Client: The target is Ribonuclease P from a Candidatus Diapherotrites archaeon: MNGGRKDLVQGIAEKRIRILFKLAEEFSSKNAERSRQYIELALRIASRNKAKMPKELKAKYCKKCKSFLSEKNSSLEKKGELAVLKCKECGFERKMGL

The starting minibinder is: DADTAESASSALTKKIIKILRSLAKEIKEEIKELKKELKDDGGDGDDDDADDIIEALATLEKDAADIKKLLAKIKKEAS

Modelled complex:
């Protein structure tokens, strides 16, 4: 309908998603369960507010186990025109375009 | 040293509580602003506008509640 108020809420939700991903990163090596809780909260906020997950964050969590992904617990392998992101926590693989 | 390891964990926990508190405060401020807009002139000119505000309030209140629950968990685990 009128997009101004909804766009504001969605933009603010995106900011909160980014903050939670920063917390998840800081906890990822210290307390993986707590780090996953921040990711799960960020995903709930995105869903509730119909906010898009920022593109740069889509590769920073596992869609299956919700772990924060970094060079420490994931791998990114180029396979032709695609990259495969593998979560080392649960083994889930995700194909991504380059 | 064991005291050093516990001190670093405690500092991270305090940082997270501060960040989550700040996030909850920002959400509460937005809720307050939307409630004011709804009460002042929210329904006079456009009923769809009032419905949009009510939907946004419900969403923000759920987000704030989830953050408060997480804060309570963290404080309980830290005590």
């Amino acid at each position: 309908m009128n997009g101004g108020r909804k766009d504001l809420v969605q933009g603010i939700a995106e900011k909160r998603i980014r903050i939670l991903f920063k917390l998840a990163e800081e906890f990822s090596s210290k307390n993986a369960e707590r780090s996953r809780q921040y990711i799960e909260l960020a995903l709930r906020i995105a869903s509730r507010n119909k906010a898009k997950m920022p593109k740069e964050l889509k590769a920073k969590y596992c869609k299956k186990c919700k772990s924060f992904l970094s060079e420490k617990n994931s791998s990114l392998e180029k396979k032709g025109e695609l990259a495969v992101l593998k979560c080392k926590e649960c083994g889930f693989e995700r194909k991504m375009g380059l | 040293d064991a005291d050093t390891a516990e001190s670093a964990s405690s500092a991270l926990t305090k940082k997270i509580i501060k960040i989550l508190r700040s996030l909850a405060k920002e959400i509460k401020e937005e809720i307050k602003e939307l409630k004011k807009e709804l009460k002042d002139d929210g329904g006079d000119g456009d009923d769809d506008d009032a419905d949009d505000i009510i939907e946004a309030l419900a969403t923000l209140e759920k987000d704030a509640a989830d953050i408060k629950k997480l804060l309570a968990k963290i404080k309980k685990e830290a005590s």

Consultant: All structures and binding changes here are computed predictions for each variant, not measurements.

Client: The first candidate is I16V. Binder Ile16 rests against target Leu23 and Phe27. Is binding increased, decreased or unchanged?

Consultant: Greatly increased, in the prediction, so this becomes the best design so far. Val16 keeps target Phe27 and trades Leu23 for Tyr38. The shorter branched side chain may fit these aromatic rings better.

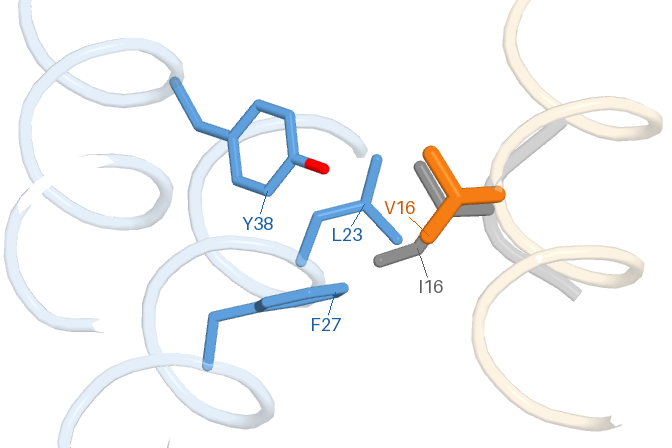
I16V is shown with the old side chain gray, the new one orange, and target Leu23, Phe27 and Tyr38 blue. The close-ups each come from a single predicted structure, whose polar contacts are dashed; a bond that most other predictions lack is treated as absent in the text.

Client: Binder Ile19 touches target Leu23. How does I19M affect the bound state?

Consultant: The modelled complex is strongly destabilised, so Ile19 stays. Methionine still touches target Leu23, but binder Glu26 loses its salt bridge to target Arg16. A flexible chain may fit less snugly than a branched one.

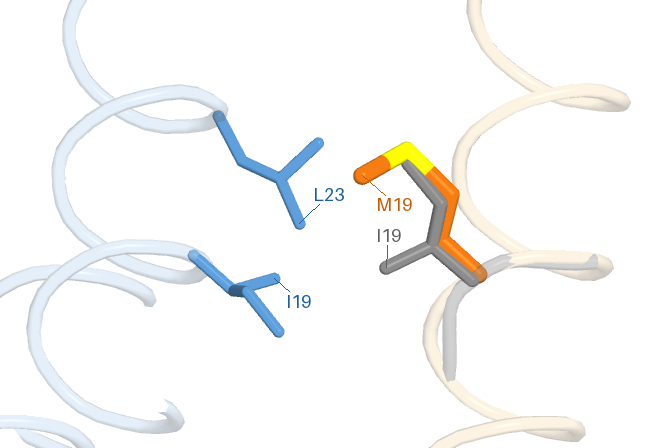
I19M is shown beside target Ile19 and Leu23.

Client: Binder Thr59 lies against target Arg48 and Asn49. Briefly, what does T59A do?

Consultant: It boosts predicted binding and is carried forward. Ala59 keeps the Arg48 contact, and binder Asp63 gains one with target Ile45. A smaller residue may let the helix settle closer.

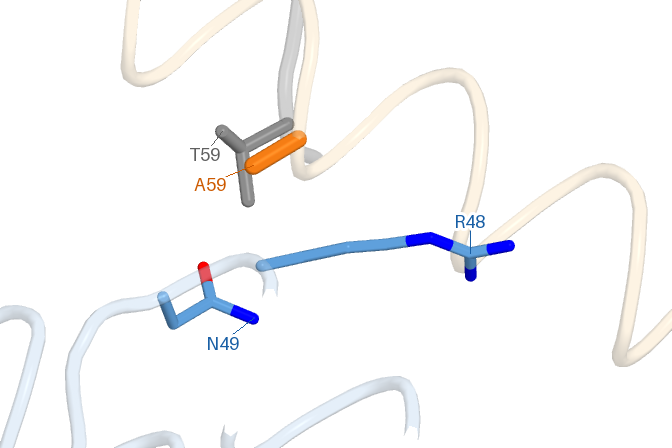
T59A is shown beside target Arg48 and Asn49.

Client: Binder Asp52 now only grazes target Lys6. Should I expect D52Q to leave binding intact?

Consultant: Expect it to stay about the same, and the edit is not kept. Gln52 is just as loosely engaged, which suggests the charge here contributes little.

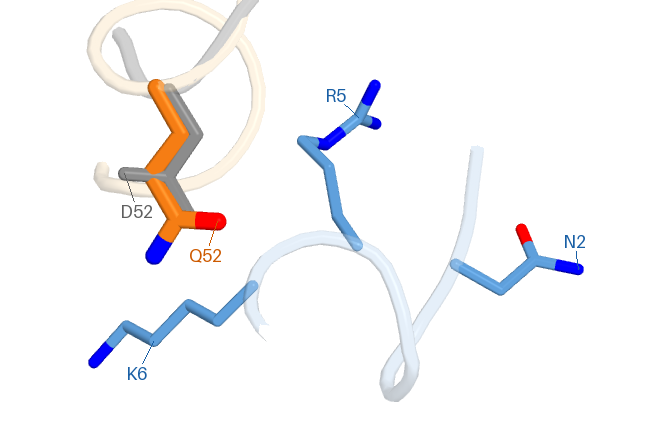
D52Q is shown with target Asn2, Arg5 and Lys6.

Client: The next candidate combines E30D, E37N, K62A and D63G. Binder Glu30 and Glu37 form salt bridges with target Arg16 and Arg5, respectively. Binder Lys62 makes a backbone hydrogen bond with target Arg48, while Asp63 pairs with that arginine and contacts target Ile45 and Asn49. Does binding rise, fall or hold?

Consultant: Predicted binding falls sharply, and none of the edits is kept. The binder cannot be placed reliably, so its new contacts are unknown. Removing charges and putting glycine in a helix could both hurt, but no single edit can be blamed.

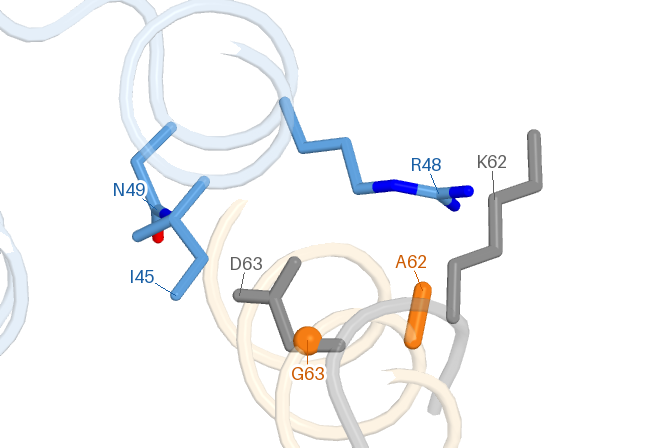
D63G and K62A are shown with target Ile45, Arg48 and Asn49.

Client: What about A59N, K68M, K73Q and I74A? Binder Ala59 touches target Arg48, Lys68 has no steady partner, Lys73 grazes target Arg34 and Gln37, and Ile74 leans on that Arg34. How does the bound state fare?

Consultant: It is predicted to be destabilised, so all four are dropped. Asn59 hydrogen-bonds to the target's Arg48 backbone and Gln73 to its Gln37, but Ala74 hardly reaches Arg34, and binder Val16 loses target Tyr38. Lost packing may outweigh the new bonds, though the edits are not separated.

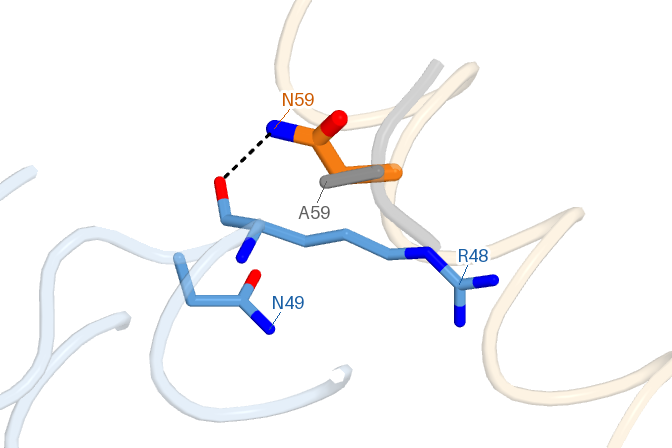
A59N is shown beside target Arg48 and Asn49.

Client: Next come L23V, E55D, L60I and L70I. Binder Leu23 skims target Arg16 and Ile19, and Glu55 pairs with target Lys50. Binder Leu60 skims target Arg16 and Asn49, and Leu70 rests on target Gln37 and Tyr38. In short, what happens to binding?

Consultant: It erodes badly in the prediction, and the set is discarded. Val23 sits more firmly against its partners, but Asp55 loses the salt bridge, Ile60 only brushes target Asn49, and Ile70 shifts to target Leu41. Binder Val16 also loses target Tyr38. The shorter acid and rearranged packing are both plausible causes.

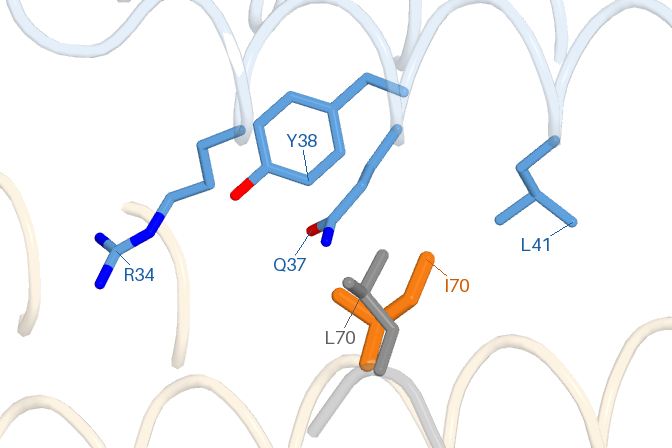
L70I is shown with target Arg34, Gln37, Tyr38 and Leu41.

Client: Given how lightly binder Leu60 meets target Arg16 and Asn49, would L60M change binding?

Consultant: It is expected to change it for the worse, so Leu60 stays. Met60 makes only a glancing contact with target Val9. The contacts don't explain the loss.

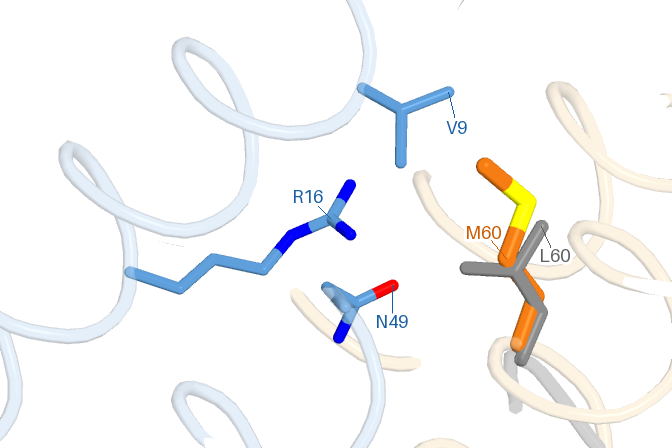
L60M is shown with target Val9, Arg16 and Asn49.

Client: Binder Asp66 touches target Leu41 and forms salt bridges with target Arg44 and Arg48. How would you classify D66M's effect on binding?

Consultant: As a large predicted decrease, so it is rejected. No dependable binding arrangement emerges. Methionine cannot balance the two arginines' charge, which probably removes an anchor.

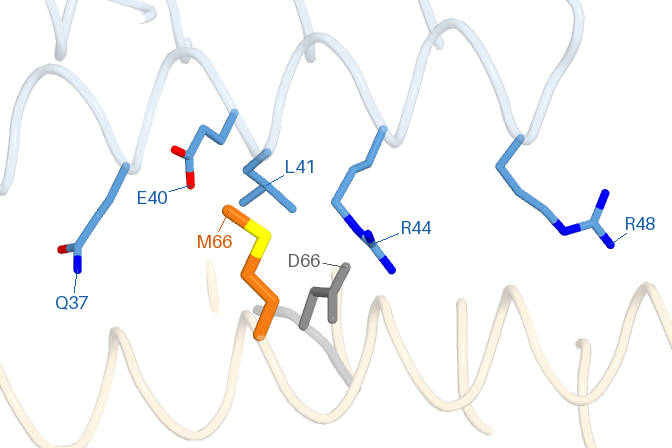
D66M is shown with target Gln37, Glu40, Leu41, Arg44 and Arg48.

Client: Binder Glu30 has a salt bridge to target Arg16. What is the impact of E30Q on the bound state?

Consultant: It is essentially unaltered in the prediction, and Glu30 stays. Gln30 hydrogen-bonds to the same arginine, so a neutral polar partner seems sufficient here.

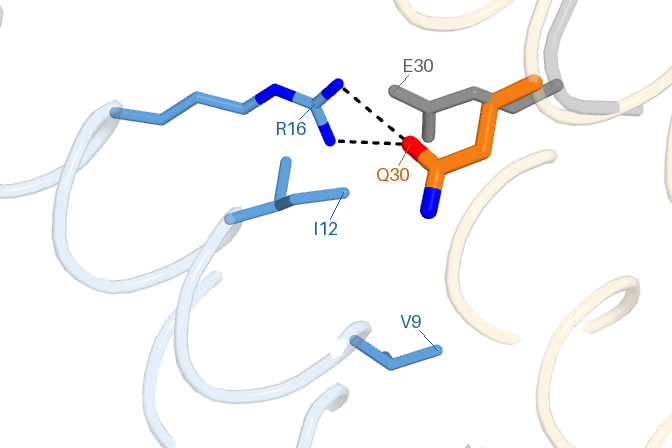
E30Q is shown with target Val9, Ile12 and Arg16.

Client: Binder Asp63 touches target Ile45, pairs with its Arg48 and hydrogen-bonds to its Asn49. How does D63N change binding?

Consultant: It severely erodes computed binding and is not kept. Asn63 retains all three partners, but the salt bridge becomes a hydrogen bond. Since the shape is nearly identical, the negative charge is probably what matters.

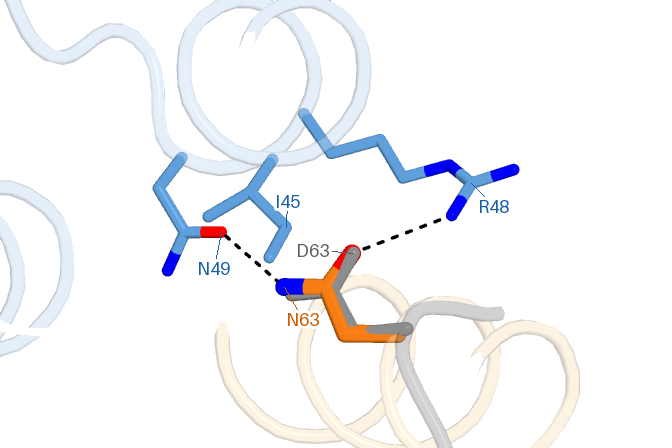
D63N is shown with target Ile45, Arg48 and Asn49.

Client: The binder's Leu20 just brushes the target's Leu20. Does L20A leave binding intact or change it?

Consultant: It changes predicted binding for the worse, so it is dropped. Ala20 has no lasting target contact, and binder Leu70 and Ile74 lose target Gln37 and Arg34, respectively. Bulk here may support packing further along the interface.

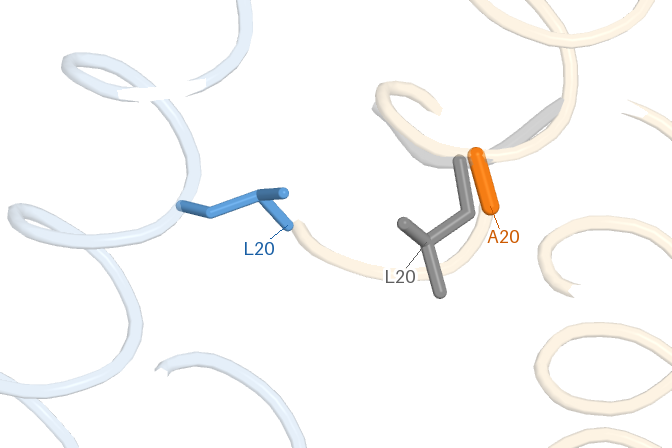
L20A is shown beside target Leu20.

Client: D66N replaces the binder aspartate that sits by target Leu41 and bridges its Arg44 and Arg48. Is binding increased, decreased or unchanged?

Consultant: Greatly decreased, by prediction, so Asp66 remains. The binder's position becomes uncertain. Similar size and hydrogen-bonding ability apparently cannot replace the charge.

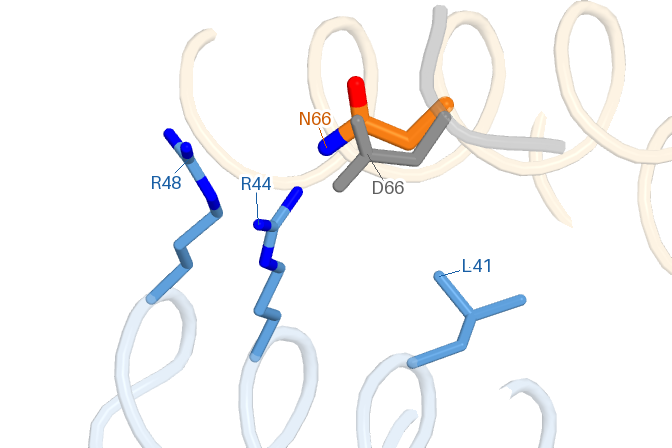
D66N is shown with target Leu41, Arg44 and Arg48.

Client: Another candidate has L20F, D52Q, I53A and A56F. Binder Leu20 and Asp52 graze target Leu20 and Lys6, respectively, Ile53 touches target Arg5, and Ala56 has no steady partner. How would you characterise the bound state?

Consultant: It is stabilised in the prediction, making this the best design so far. Phe20 nestles against target Leu20, Tyr38 and Leu41, and Phe56 against target Val9 and Ile12. Gln52 touches target Arg5 and Lys6, while Ala53 keeps Arg5. Covering two hydrophobic patches plausibly helps, but the gain belongs to the four edits together.

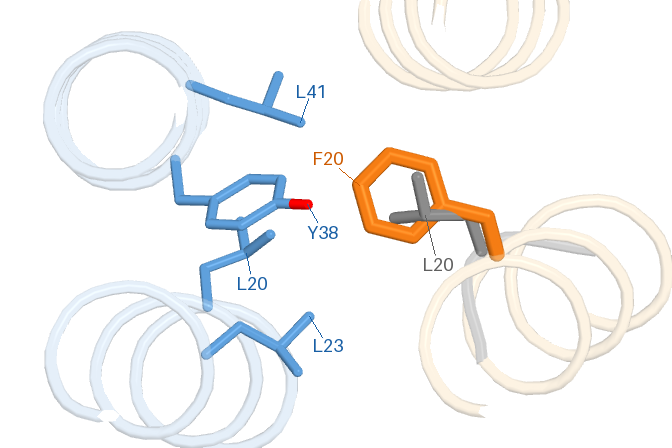
L20F is shown with target Leu20, Leu23, Tyr38 and Leu41.

Client: Binder Ile74 leans on target Arg34. What does I74N do to binding?

Consultant: It erodes modelled binding, so Ile74 stays. Asn74 hydrogen-bonds to target Arg34 and Tyr38, but such bonds compete with water and may not repay the lost nonpolar packing.

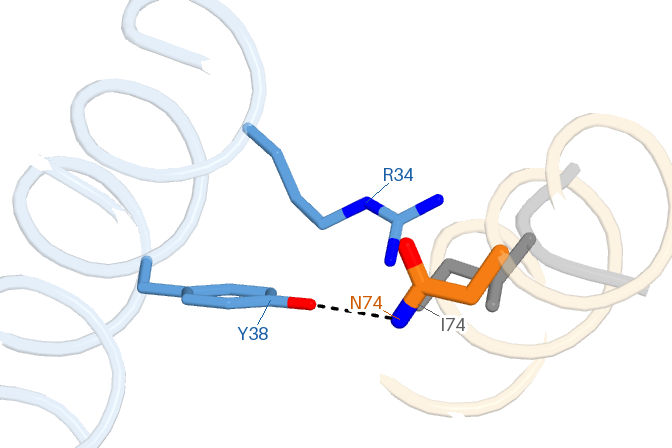
I74N is shown beside target Arg34 and Tyr38.

Client: Binder Asp66 still touches target Leu41 and pairs with its Arg44 and Arg48. Should I expect D66H to change binding?

Consultant: Expect a change much for the worse, so it is rejected. No trustworthy placement is found. Histidine is bulkier and mostly neutral, and like methionine and asparagine it lacks the charge these arginines seem to require.

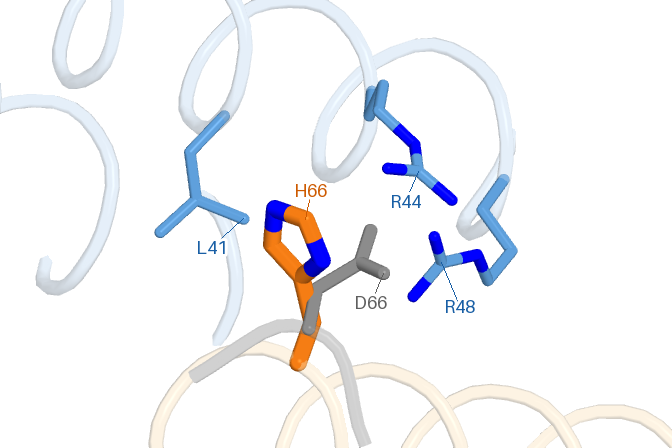
D66H is shown with target Leu41, Arg44 and Arg48.

Client: Which design is best overall?

Consultant: The one carrying I16V, L20F, D52Q, I53A, A56F and T59A. Its interface is confidently modelled, and its predicted binding is far better than the starting design's: DADTAESASSALTKKVIKIFRSLAKEIKEEIKELKKELKDDGGDGDDDDADQAIEFLAALEKDAADIKKLLAKIKKEAS

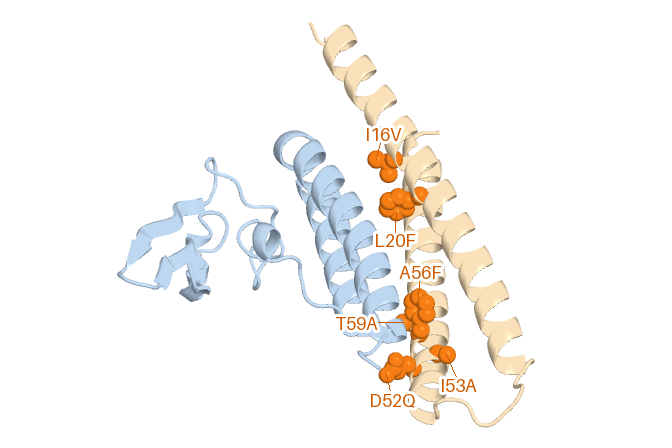
The final complex is shown with the target pale blue, the binder pale orange, and side chains that differ from the start as orange spheres.

Client: What does this target want from a binder?

Consultant: Above all, the predictions favor negative charge at binder positions 63 and 66, where aspartates engage target Arg48 and, from position 66, Arg44. Not every acid matters equally, since glutamine is tolerated at binder positions 30 and 52.

Around that anchor they favor well-fitted nonpolar side chains on the binder: valine at 16 against target Phe27 and Tyr38, isoleucine at 19 against target Leu23, a small alanine at 59 beside target Arg48, and isoleucine at 74 against target Arg34. Phenylalanines at 20 and 56 cover hydrophobic patches, though their support comes only from a combined candidate.

They argue against neutralising binder Asp63 or Asp66, putting methionine at 19 or 60, shrinking position 20 to alanine, or trading the packing at 74 for hydrogen bonds.